# Shaping a minibinder for a BRCT domain-containing protein

Target, from Metamycoplasma equirhinis, possibly a single domain: MYKHKEELEKISNMGKKFIEKLLNNIEEVKNISFHKTLYSLGIKHIGIRASKLISKEVNSFKELINYDSNQFINIVDIGPKSVESLITYLEKNKEFLFYLDEYLNYEQKENKTNKLENLIFVITGTLSKPRNYFEKDIENNGGKISNSVSKKTSYLLCGENPGSKLIEAQKYNIKVIDKNEFKKFLEK

Starting binder, 67 residues: DEEEEEEEQIEQLADRLARMIKKFGPSDAIRIIHKAYQQFKENGFSYEQMEAFIDELEEELEERERQ

Here is the predicted structure of the unmutated complex.
Amino acid sequence: MYKHKEELEKISNMGKKFIEKLLNNIEEVKNISFHKTLYSLGIKHIGIRASKLISKEVNSFKELINYDSNQFINIVDIGPKSVESLITYLEKNKEFLFYLDEYLNYEQKENKTNKLENLIFVITGTLSKPRNYFEKDIENNGGKISNSVSKKTSYLLCGENPGSKLIEAQKYNIKVIDKNEFKKFLEK
Amino acid sequence: DEEEEEEEQIEQLADRLARMIKKFGPSDAIRIIHKAYQQFKENGFSYEQMEAFIDELEEELEERERQ
């Protein structure tokens, strides 16, 4: 009776010590954003897009676990399989997720600026740095990114060898900027 | 003595994983920590089993980097 229980308790204590030691030694993860943390868990049907959408509603796993399951349906573009996978994962992994909340300092979007608030950007072509670098700058300063040009598009951030998106931007009379002009927005 | 030996083994494995995480970067760090936690929770602590798991994970990450 108690032998099996004692063995399980000992194993859990060793796991706790192991995770705590590991988390205490890792400086690189302590200041990672919540959506990247959520994505890194590899939850079935929860990709980077779903992780970002969830991160708009909650800022920690404690908040996510306490989030009303009926409200998950109201999160745009998250289907029933994704919700089911998320809930199942949260129920099985509460202890680990609480450790993450305890040891990580999630980055805050507001630690930059809102200089690009209400602006919608489309990125095209090859830029001097990875596209994700510019996407992060836009989002951290309050801007939004779209994959397609529309009349709602504020600017097209255009690198080398742009495709049809440049033609579409010209058709809709959307302002086209390069990386240097983009940097000037952030300097103000 | 046995408890002291187990803590030393935990520290050695945690230090090895920390060095591996620095090698592959922070985007993989949470995945590595999670997989290690799952391995430990499902199979219990055994220095040999955890060491073999870490070896396999490191090889997997190195192969991924080459692609």
């Amino acid at each position: 009776m108690y032998k099996h229980k004692e063995e399980l308790e000992k194993i859990s204590n060793m796991g706790k010590k192991f995770i705590e030691k590991l988390l205490n030694n890792i400086e690189e993860v302590k200041n990672i954003s919540f959506h990247k943390t959520l994505y890194s868990l590899g939850i079935k049907h929860i990709g980077i897009r779903a992780s970002k959408l969830i991160s708009k509603e909650v800022n920690s796993f404690k908040e996510l676990i306490n989030y009303d399951s009926n409200q998950f349906i109201n999160i745009v573009d998250i289907g029933p399989k994704s919700v089911e996978s998320l809930i199942t994962y949260l129920e099985k992994n509460k202890e680990f997720l609480f450790y993450l909340d305890e040891y990580l300092n999630y980055e805050q979007k507001e630690n930059k600026t809102n200089k690009l608030e209400n602006l919608i950007f489309v990125i095209t072509g090859t830029l001097s740095k990875p596209r994700n670098y510019f996407e992060k700058d836009i989002e951290n300063n309050g801007g939004k990114i779209s994959n397609s040009v529309s009349k709602k598009t504020s600017y097209l951030l255009c690198g080398e060898n742009p495709g049809s998106k440049l033609i579409e931007a010209q058709k809709y009379n959307i302002k086209v900027i390069d990386k240097n002009e983009f940097k000037k927005f952030l300097e103000k | 003595d046995e408890e002291e030996e187990e803590e030393e083994q935990i520290e050695q494995l945690a230090d090895r994983l920390a060095r591996m995480i620095k090698k592959f970067g922070p985007s993989d760090a949470i995945r590595i920590i999670h997989k290690a936690y799952q391995q430990f929770k499902e199979n219990g602590f055994s220095y040999e089993q955890m060491e073999a798991f870490i070896d396999e994970l490191e090889e997997e990450l190195e192969e991924r980097e080459r692609q």

The site is mostly helical. It mixes nonpolar target residues, including Met14, Phe18, Leu22 and Phe96, with polar ones such as Lys21, Asn25 and Glu95. The binder meets it mainly with its first two helices and a loop. All structures and binding outcomes here are computed, not measured.

Each variant is built on and compared with the reference, the best design so far. Substitutions always refer to the binder.

## The two contact helices

Problem: Is Leu17→Glu with Tyr37→Phe predicted to improve on the starting reference?

Solution: No, the two are roughly equal, and the reference stays. In helix 1, Glu17 gives up the target's Phe18, keeps Leu22 and hydrogen-bonds to Asn25. In helix 2, Phe37 lacks the hydroxyl that bonded to the target's Glu95 and leaves Ile19, but lies against Glu95, Phe96 and Tyr99. Gains and losses may cancel.

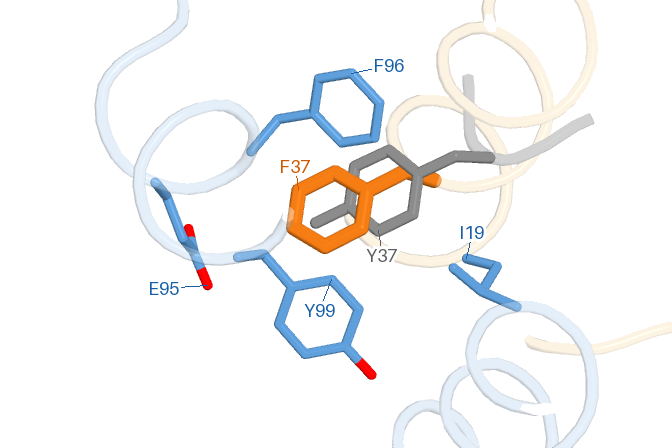
Tyr37→Phe, with the old side chain gray, the new one orange, and target Ile19, Glu95, Phe96 and Tyr99 blue. The close-ups each come from a single predicted structure, whose polar contacts are dashed; the text counts only contacts that most of the models share.

Problem: What is the predicted binding consequence of Ala36→Leu with Phe40→Tyr?

Solution: Decline. In helix 2, Leu36 touches the target's Phe18, as alanine did. Tyr40 keeps the target's Gly15 but exchanges Ile11 and Met14 for Ser12. A hydroxyl may suit that nonpolar patch poorly, though the larger Leu36 could also contribute. The reference stays.

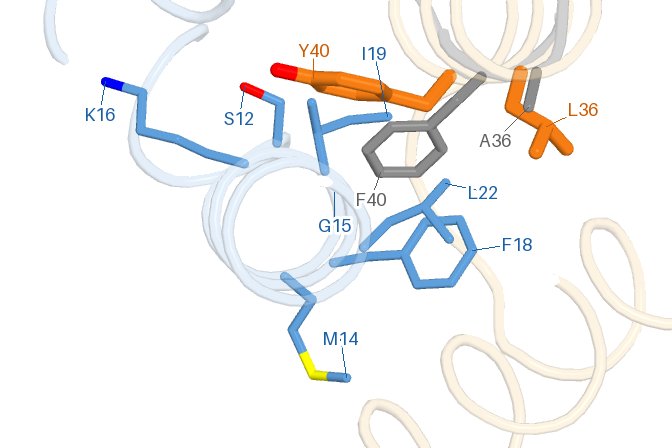
Phe40→Tyr and Ala36→Leu beside target Ser12, Met14, Gly15 and Phe18.

Problem: Does Ala29→His with Ile30→Met damage the modelled interface?

Solution: No, predicted binding benefits greatly, and this variant becomes the reference. In helix 2, His29 retains the contact with the target's Val29. Met30 keeps the target's Val29 and Ser40 and trades Thr37 for Leu41 and Leu100, suggesting that a long, flexible side chain reaches further into this hydrophobic patch. Binder Ala18 and Lys22 also gain contact with the target's Ile26. The credit belongs to the pair.

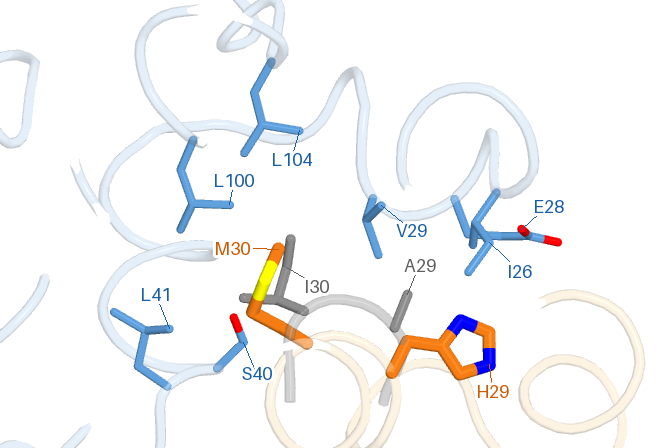
Ile30→Met and Ala29→His near target Val29, Ser40, Leu41 and Leu100.

Problem: Tell me if Glu11→Lys with Ala18→Trp compromises predicted binding.

Solution: Yes, severely, so the reference stands. Both lie in helix 1. Lys11 replaces a salt bridge to the target's Lys21 with a like charge that hardly reaches it. Trp18 touches the target's Asn25 and Ile26, as alanine did, but binder Ile21 and Lys22 lose their hold on that stretch. Repulsion and crowding are both plausible causes.

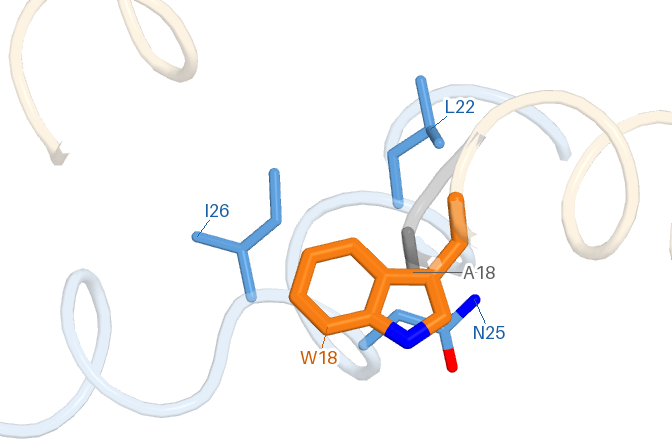
Ala18→Trp beside target Leu22, Asn25 and Ile26.

Problem: Does Glu6→Pro with Tyr37→Leu cost anything in predicted binding?

Solution: Yes, a great deal, and the reference is kept. The variant cannot be placed reliably, so its contacts are unknown. Glu6 forms a salt bridge with the target's Lys10 in the reference, while Tyr37 spans Gly15, Ile19, Phe96 and Tyr99. Proline may disturb helix 1, and leucine may cover too little of the ring's site.

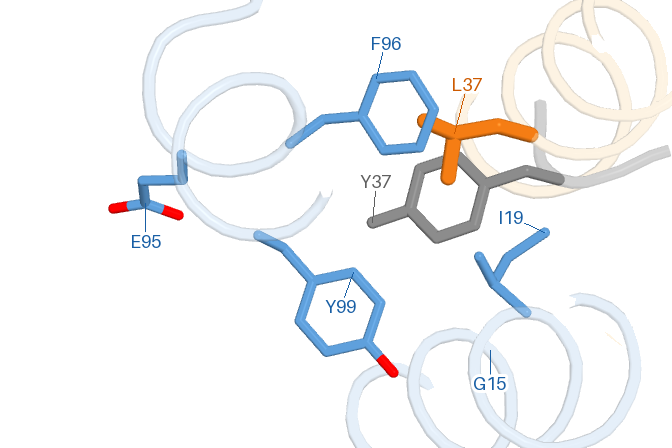
Tyr37→Leu among target Gly15, Ile19, Glu95, Phe96 and Tyr99.

## The loop and the helix faces

Problem: Is Lys22→Trp with Phe45→Glu expected to improve on the reference?

Solution: No, it is a large step backward, with no dependable pose, and is dropped. In the reference, Lys22 of helix 1 hydrogen-bonds to the backbone of the target's Asn25, and loop residue Phe45 rests on Met14. Tryptophan probably cannot copy lysine's flexible reach, and glutamate would bring charge to a nonpolar surface.

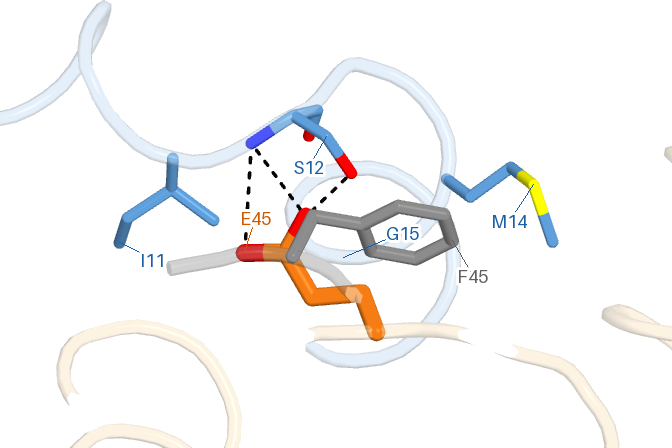
Phe45→Glu near target Ile11, Ser12, Met14 and Gly15.

Problem: What word describes the computed binding effect of Ala18→Gly with Arg31→Leu?

Solution: Decline, and a steep one, so the reference stays. No trustworthy complex emerges. Glycine removes the methyl group that meets the target's Asn25 and Ile26 and may loosen helix 1. Arg31, in helix 2, only grazes the target's Ser40 in the reference, so contacts say little about its part.

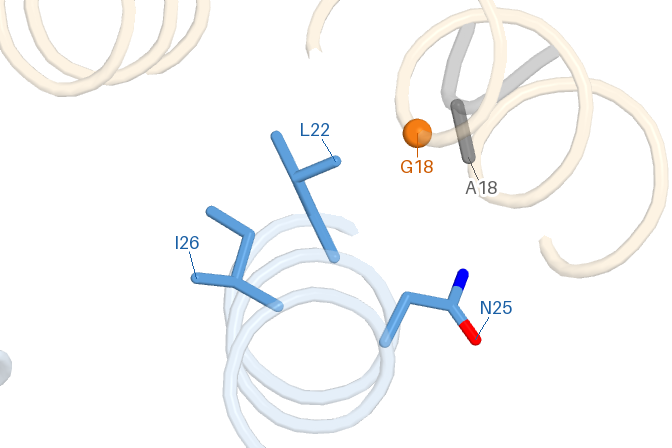
Ala18→Gly beside target Leu22, Asn25 and Ile26.

Problem: Would Glu6→Asp with Ile10→Pro be expected to damage the interface?

Solution: Yes, binding likely suffers badly, and the reference is retained. The shorter Asp6 loses the salt bridge to the target's Lys10. Pro10 keeps the target's Phe18 but not Met14 or Lys17, and binder Glu11 loses its bridge to target Lys21. Proline lacks a backbone amide hydrogen and may distort helix 1.

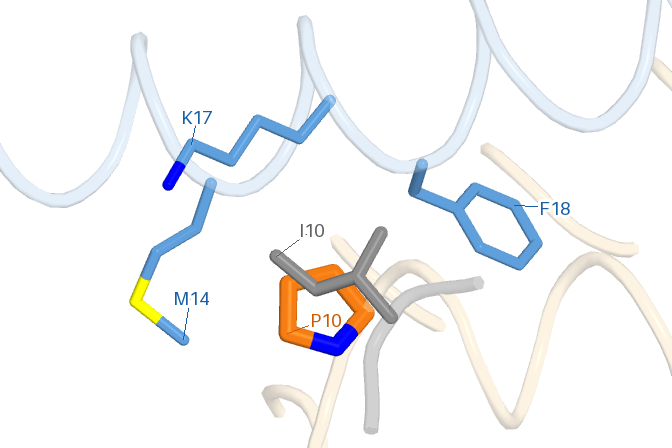
Ile10→Pro against target Met14, Lys17 and Phe18.

Problem: Tell me whether Glu2→Gln with Tyr37→His compromises modelled binding.

Solution: No, predicted binding is about the same, and the reference stays. Position 2, at the start of helix 1, only brushes the target's Lys10 either way. His37 loses the target's Gly15 and the Glu95 hydrogen bond but keeps Ile19, Phe96 and Tyr99. Together with the phenylalanine variant, this suggests the ring matters more than the hydroxyl.

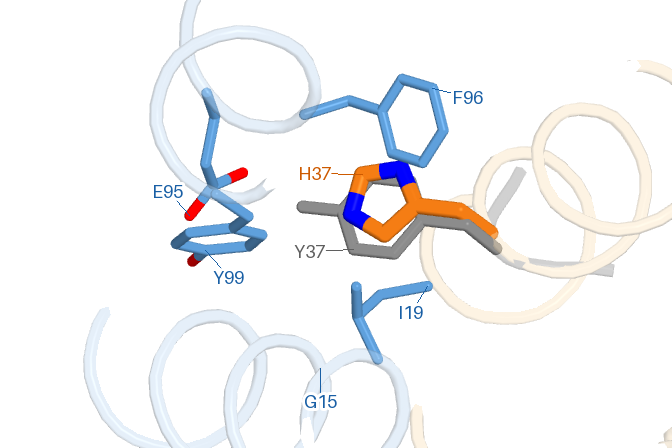
Tyr37→His among target Ile19, Glu95, Phe96 and Tyr99.

## The nonpolar center and its borders

Problem: Is there a predicted binding cost to Glu11→Asp with Ile33→Gln?

Solution: Yes, a heavy one, with no credible pose, so the reference remains. Its Ile33, in helix 2, nestles among the target's Leu22, Leu23, Ile26, Val29 and Phe96, where a polar amide would probably lack partners. Asp11 keeps its charge but may fall short of the target's Lys21.

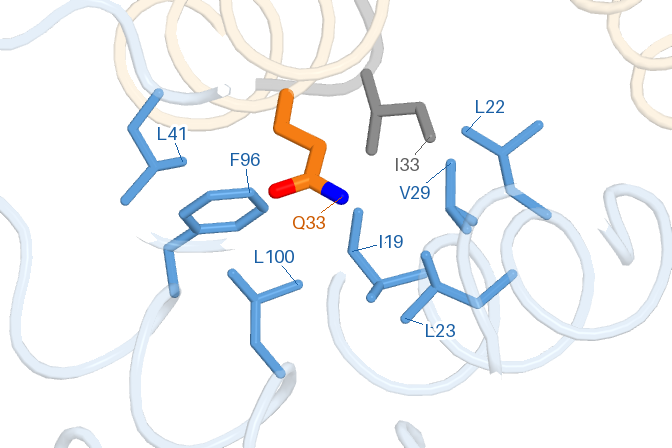
Ile33→Gln laid onto the earlier design's pose, with target Leu22, Leu23, Val29 and Phe96.

Problem: Is Met30→Ile with Lys41→Thr predicted to outdo the reference?

Solution: No, it is a step backward and is not kept. Ile30 still meets the target's Val29 and Ser40 but no longer Leu41 or Leu100. Thr41, also in helix 2, forfeits lysine's salt bridge to the target's Glu95. This fits a preference for methionine at 30, although the lost bridge could also explain it.

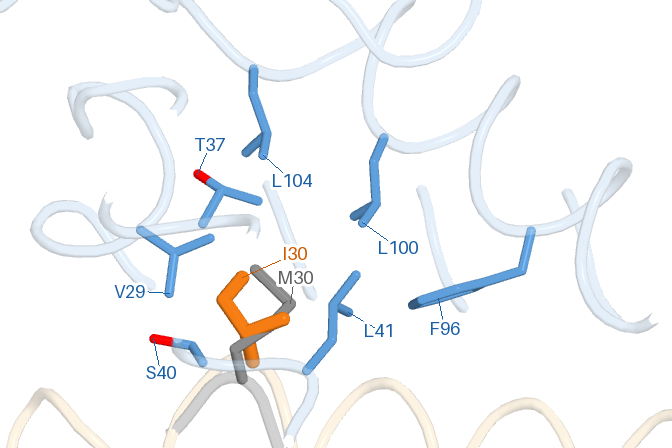
Met30→Ile near target Val29, Ser40, Leu41 and Leu100.

Problem: Sum up the predicted binding consequence of Tyr37→Lys with Phe40→Asn.

Solution: Decline. The drop is large, the pose is uncertain, and the reference stays. Helix 2 loses two rings, Tyr37 between the target's Ile19, Phe96 and Tyr99, and Phe40 over Met14, Gly15 and Phe18. Polar side chains probably cannot replace that broad nonpolar cover.

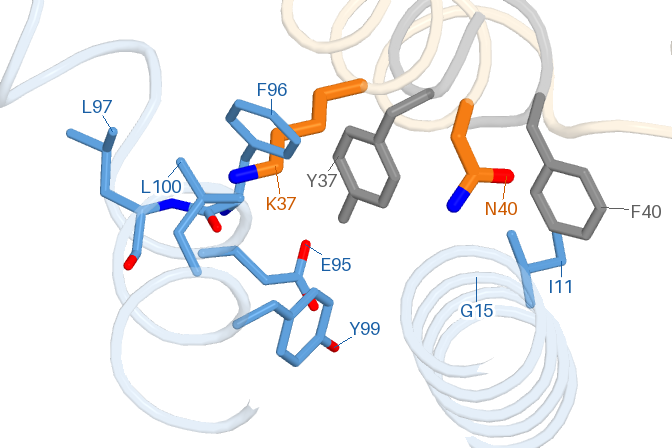
Tyr37→Lys and Phe40→Asn laid onto the earlier design's pose, with target Gly15, Glu95, Phe96 and Tyr99.

Problem: Does Ile10→Leu with Ala14→Val harm the computed interface?

Solution: No, binding likely benefits, and this variant becomes the reference. Leu10 keeps the target's Lys17 and Phe18 and shifts from Met14 to Lys21. One turn along helix 1, Val14 meets the target's Phe18, Lys21 and Leu22, as alanine did, but with more bulk. Binder Ile21 gains target Leu22, and binder Tyr37 gains target Phe18, suggesting that the pair makes a snugger fit.

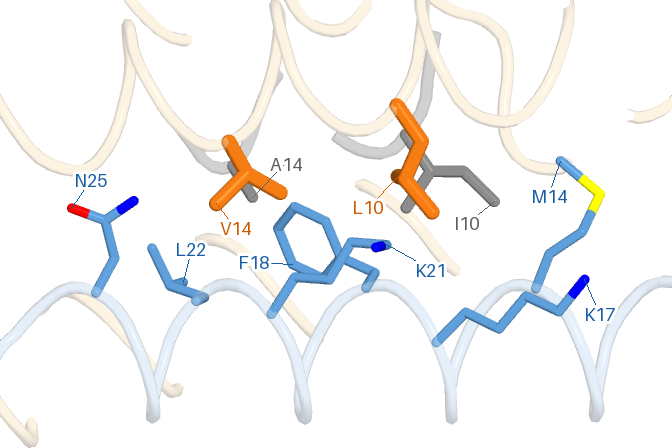
Ala14→Val and Ile10→Leu against target Lys17, Phe18, Lys21 and Leu22.

## The rim of the interface

Problem: Tell me if Lys35→Arg with Gln38→Glu weakens predicted binding.

Solution: It doesn't; predicted binding strengthens, and both helix 2 substitutions enter the reference. Position 35 has no lasting target contact before or after. Glu38 skims the target's Asn93, as glutamine did, and now Phe96 too. These faint contacts do not explain the gain.

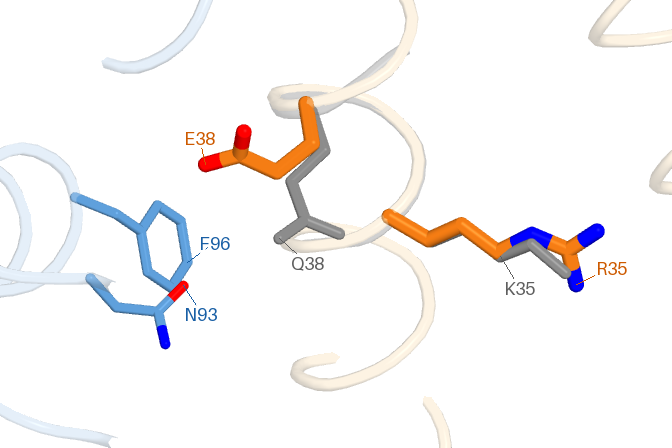
Gln38→Glu and Lys35→Arg with target Asn93 and Phe96.

Problem: Does Leu17→Val with Lys22→Arg cost any modelled binding?

Solution: Yes, the predicted loss is large, and the reference stays. Val17 still touches the target's Phe18 and Leu22. Arg22 preserves the hydrogen bonding to the target's Asn25 but loses Ile26. Valine is shorter than leucine and less suited to a helix, yet these modest changes hardly account for so large a fall.

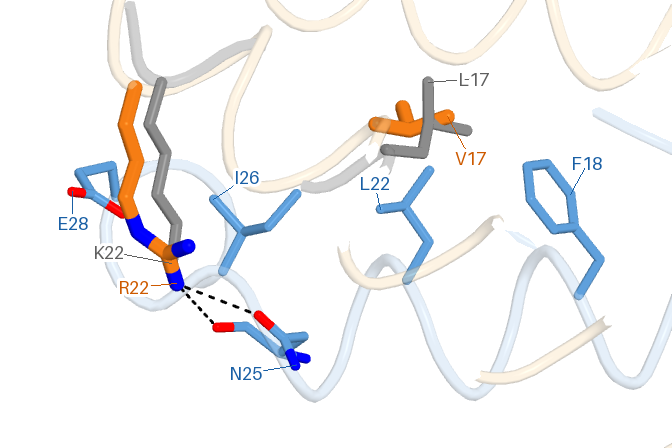
Lys22→Arg and Leu17→Val beside target Phe18, Leu22, Asn25 and Ile26.

Problem: Is Leu10→Ile with Phe45→Asp predicted to be an improvement on the reference?

Solution: No, it is a major step backward and is dropped. Ile10 trades the target's Lys17 and Lys21 for Met14, keeping Phe18. In the loop, Asp45 hydrogen-bonds to the target's Ser12 and the Gly15 backbone but abandons Ile11 and Met14. As the glutamate variant also suggests, an acid may be a poor exchange for this ring, even with new hydrogen bonds.

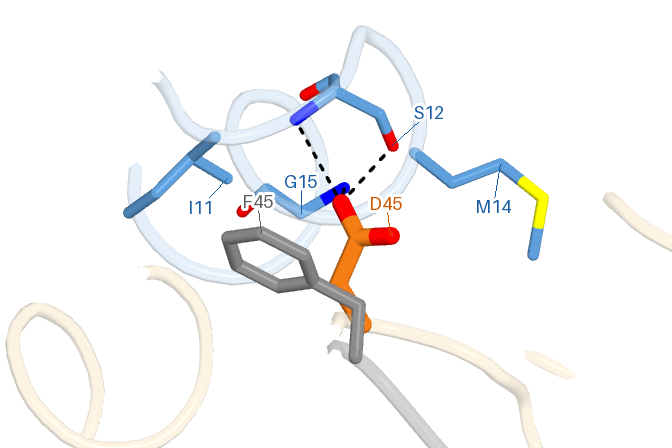
Phe45→Asp beside target Ile11, Ser12, Met14 and Gly15.

## The whole interface

The best design carries Ile10→Leu, Ala14→Val, Ala29→His, Ile30→Met, Lys35→Arg and Gln38→Glu. It is predicted to bind far better than the start, with a confidently modelled interface.

Final sequence: DEEEEEEEQLEQLVDRLARMIKKFGPSDHMRIIHRAYEQFKENGFSYEQMEAFIDELEEELEERERQ

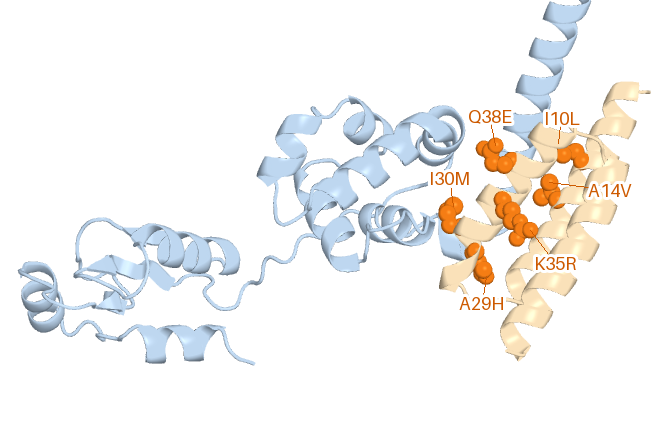
The final complex, target pale blue and binder pale orange, with side chains that differ from the start as orange spheres.

Substitutions come in pairs here, so preferences at single positions are inferences. On helix 1, the predictions favor nonpolar Leu10, Val14 and Leu17 around the target's Phe18, and a small alanine at binder position 18. Binder Glu11 pairs with target Lys21, and binder Lys22 with target Asn25 and Ile26.

On helix 2, they favor His29 together with a long Met30 reaching the target's Leu41 and Leu100, hydrophobic Ile33 at the center, and a ring at 37 against target Phe96 and Tyr99. Binder Lys41 complements target Glu95, and Arg35 with Glu38 is preferred for unclear reasons. Phenylalanines at binder positions 40 and 45 cover the target's Phe18 and its Ile11–Met14 patch.

The predictions argue against proline or glycine in helix 1, tryptophan at 18 or 22, a positive charge at 11, and polar replacements at 33, 40 or 45. Even conservative swaps need checking, as Val17 with Arg22 shows.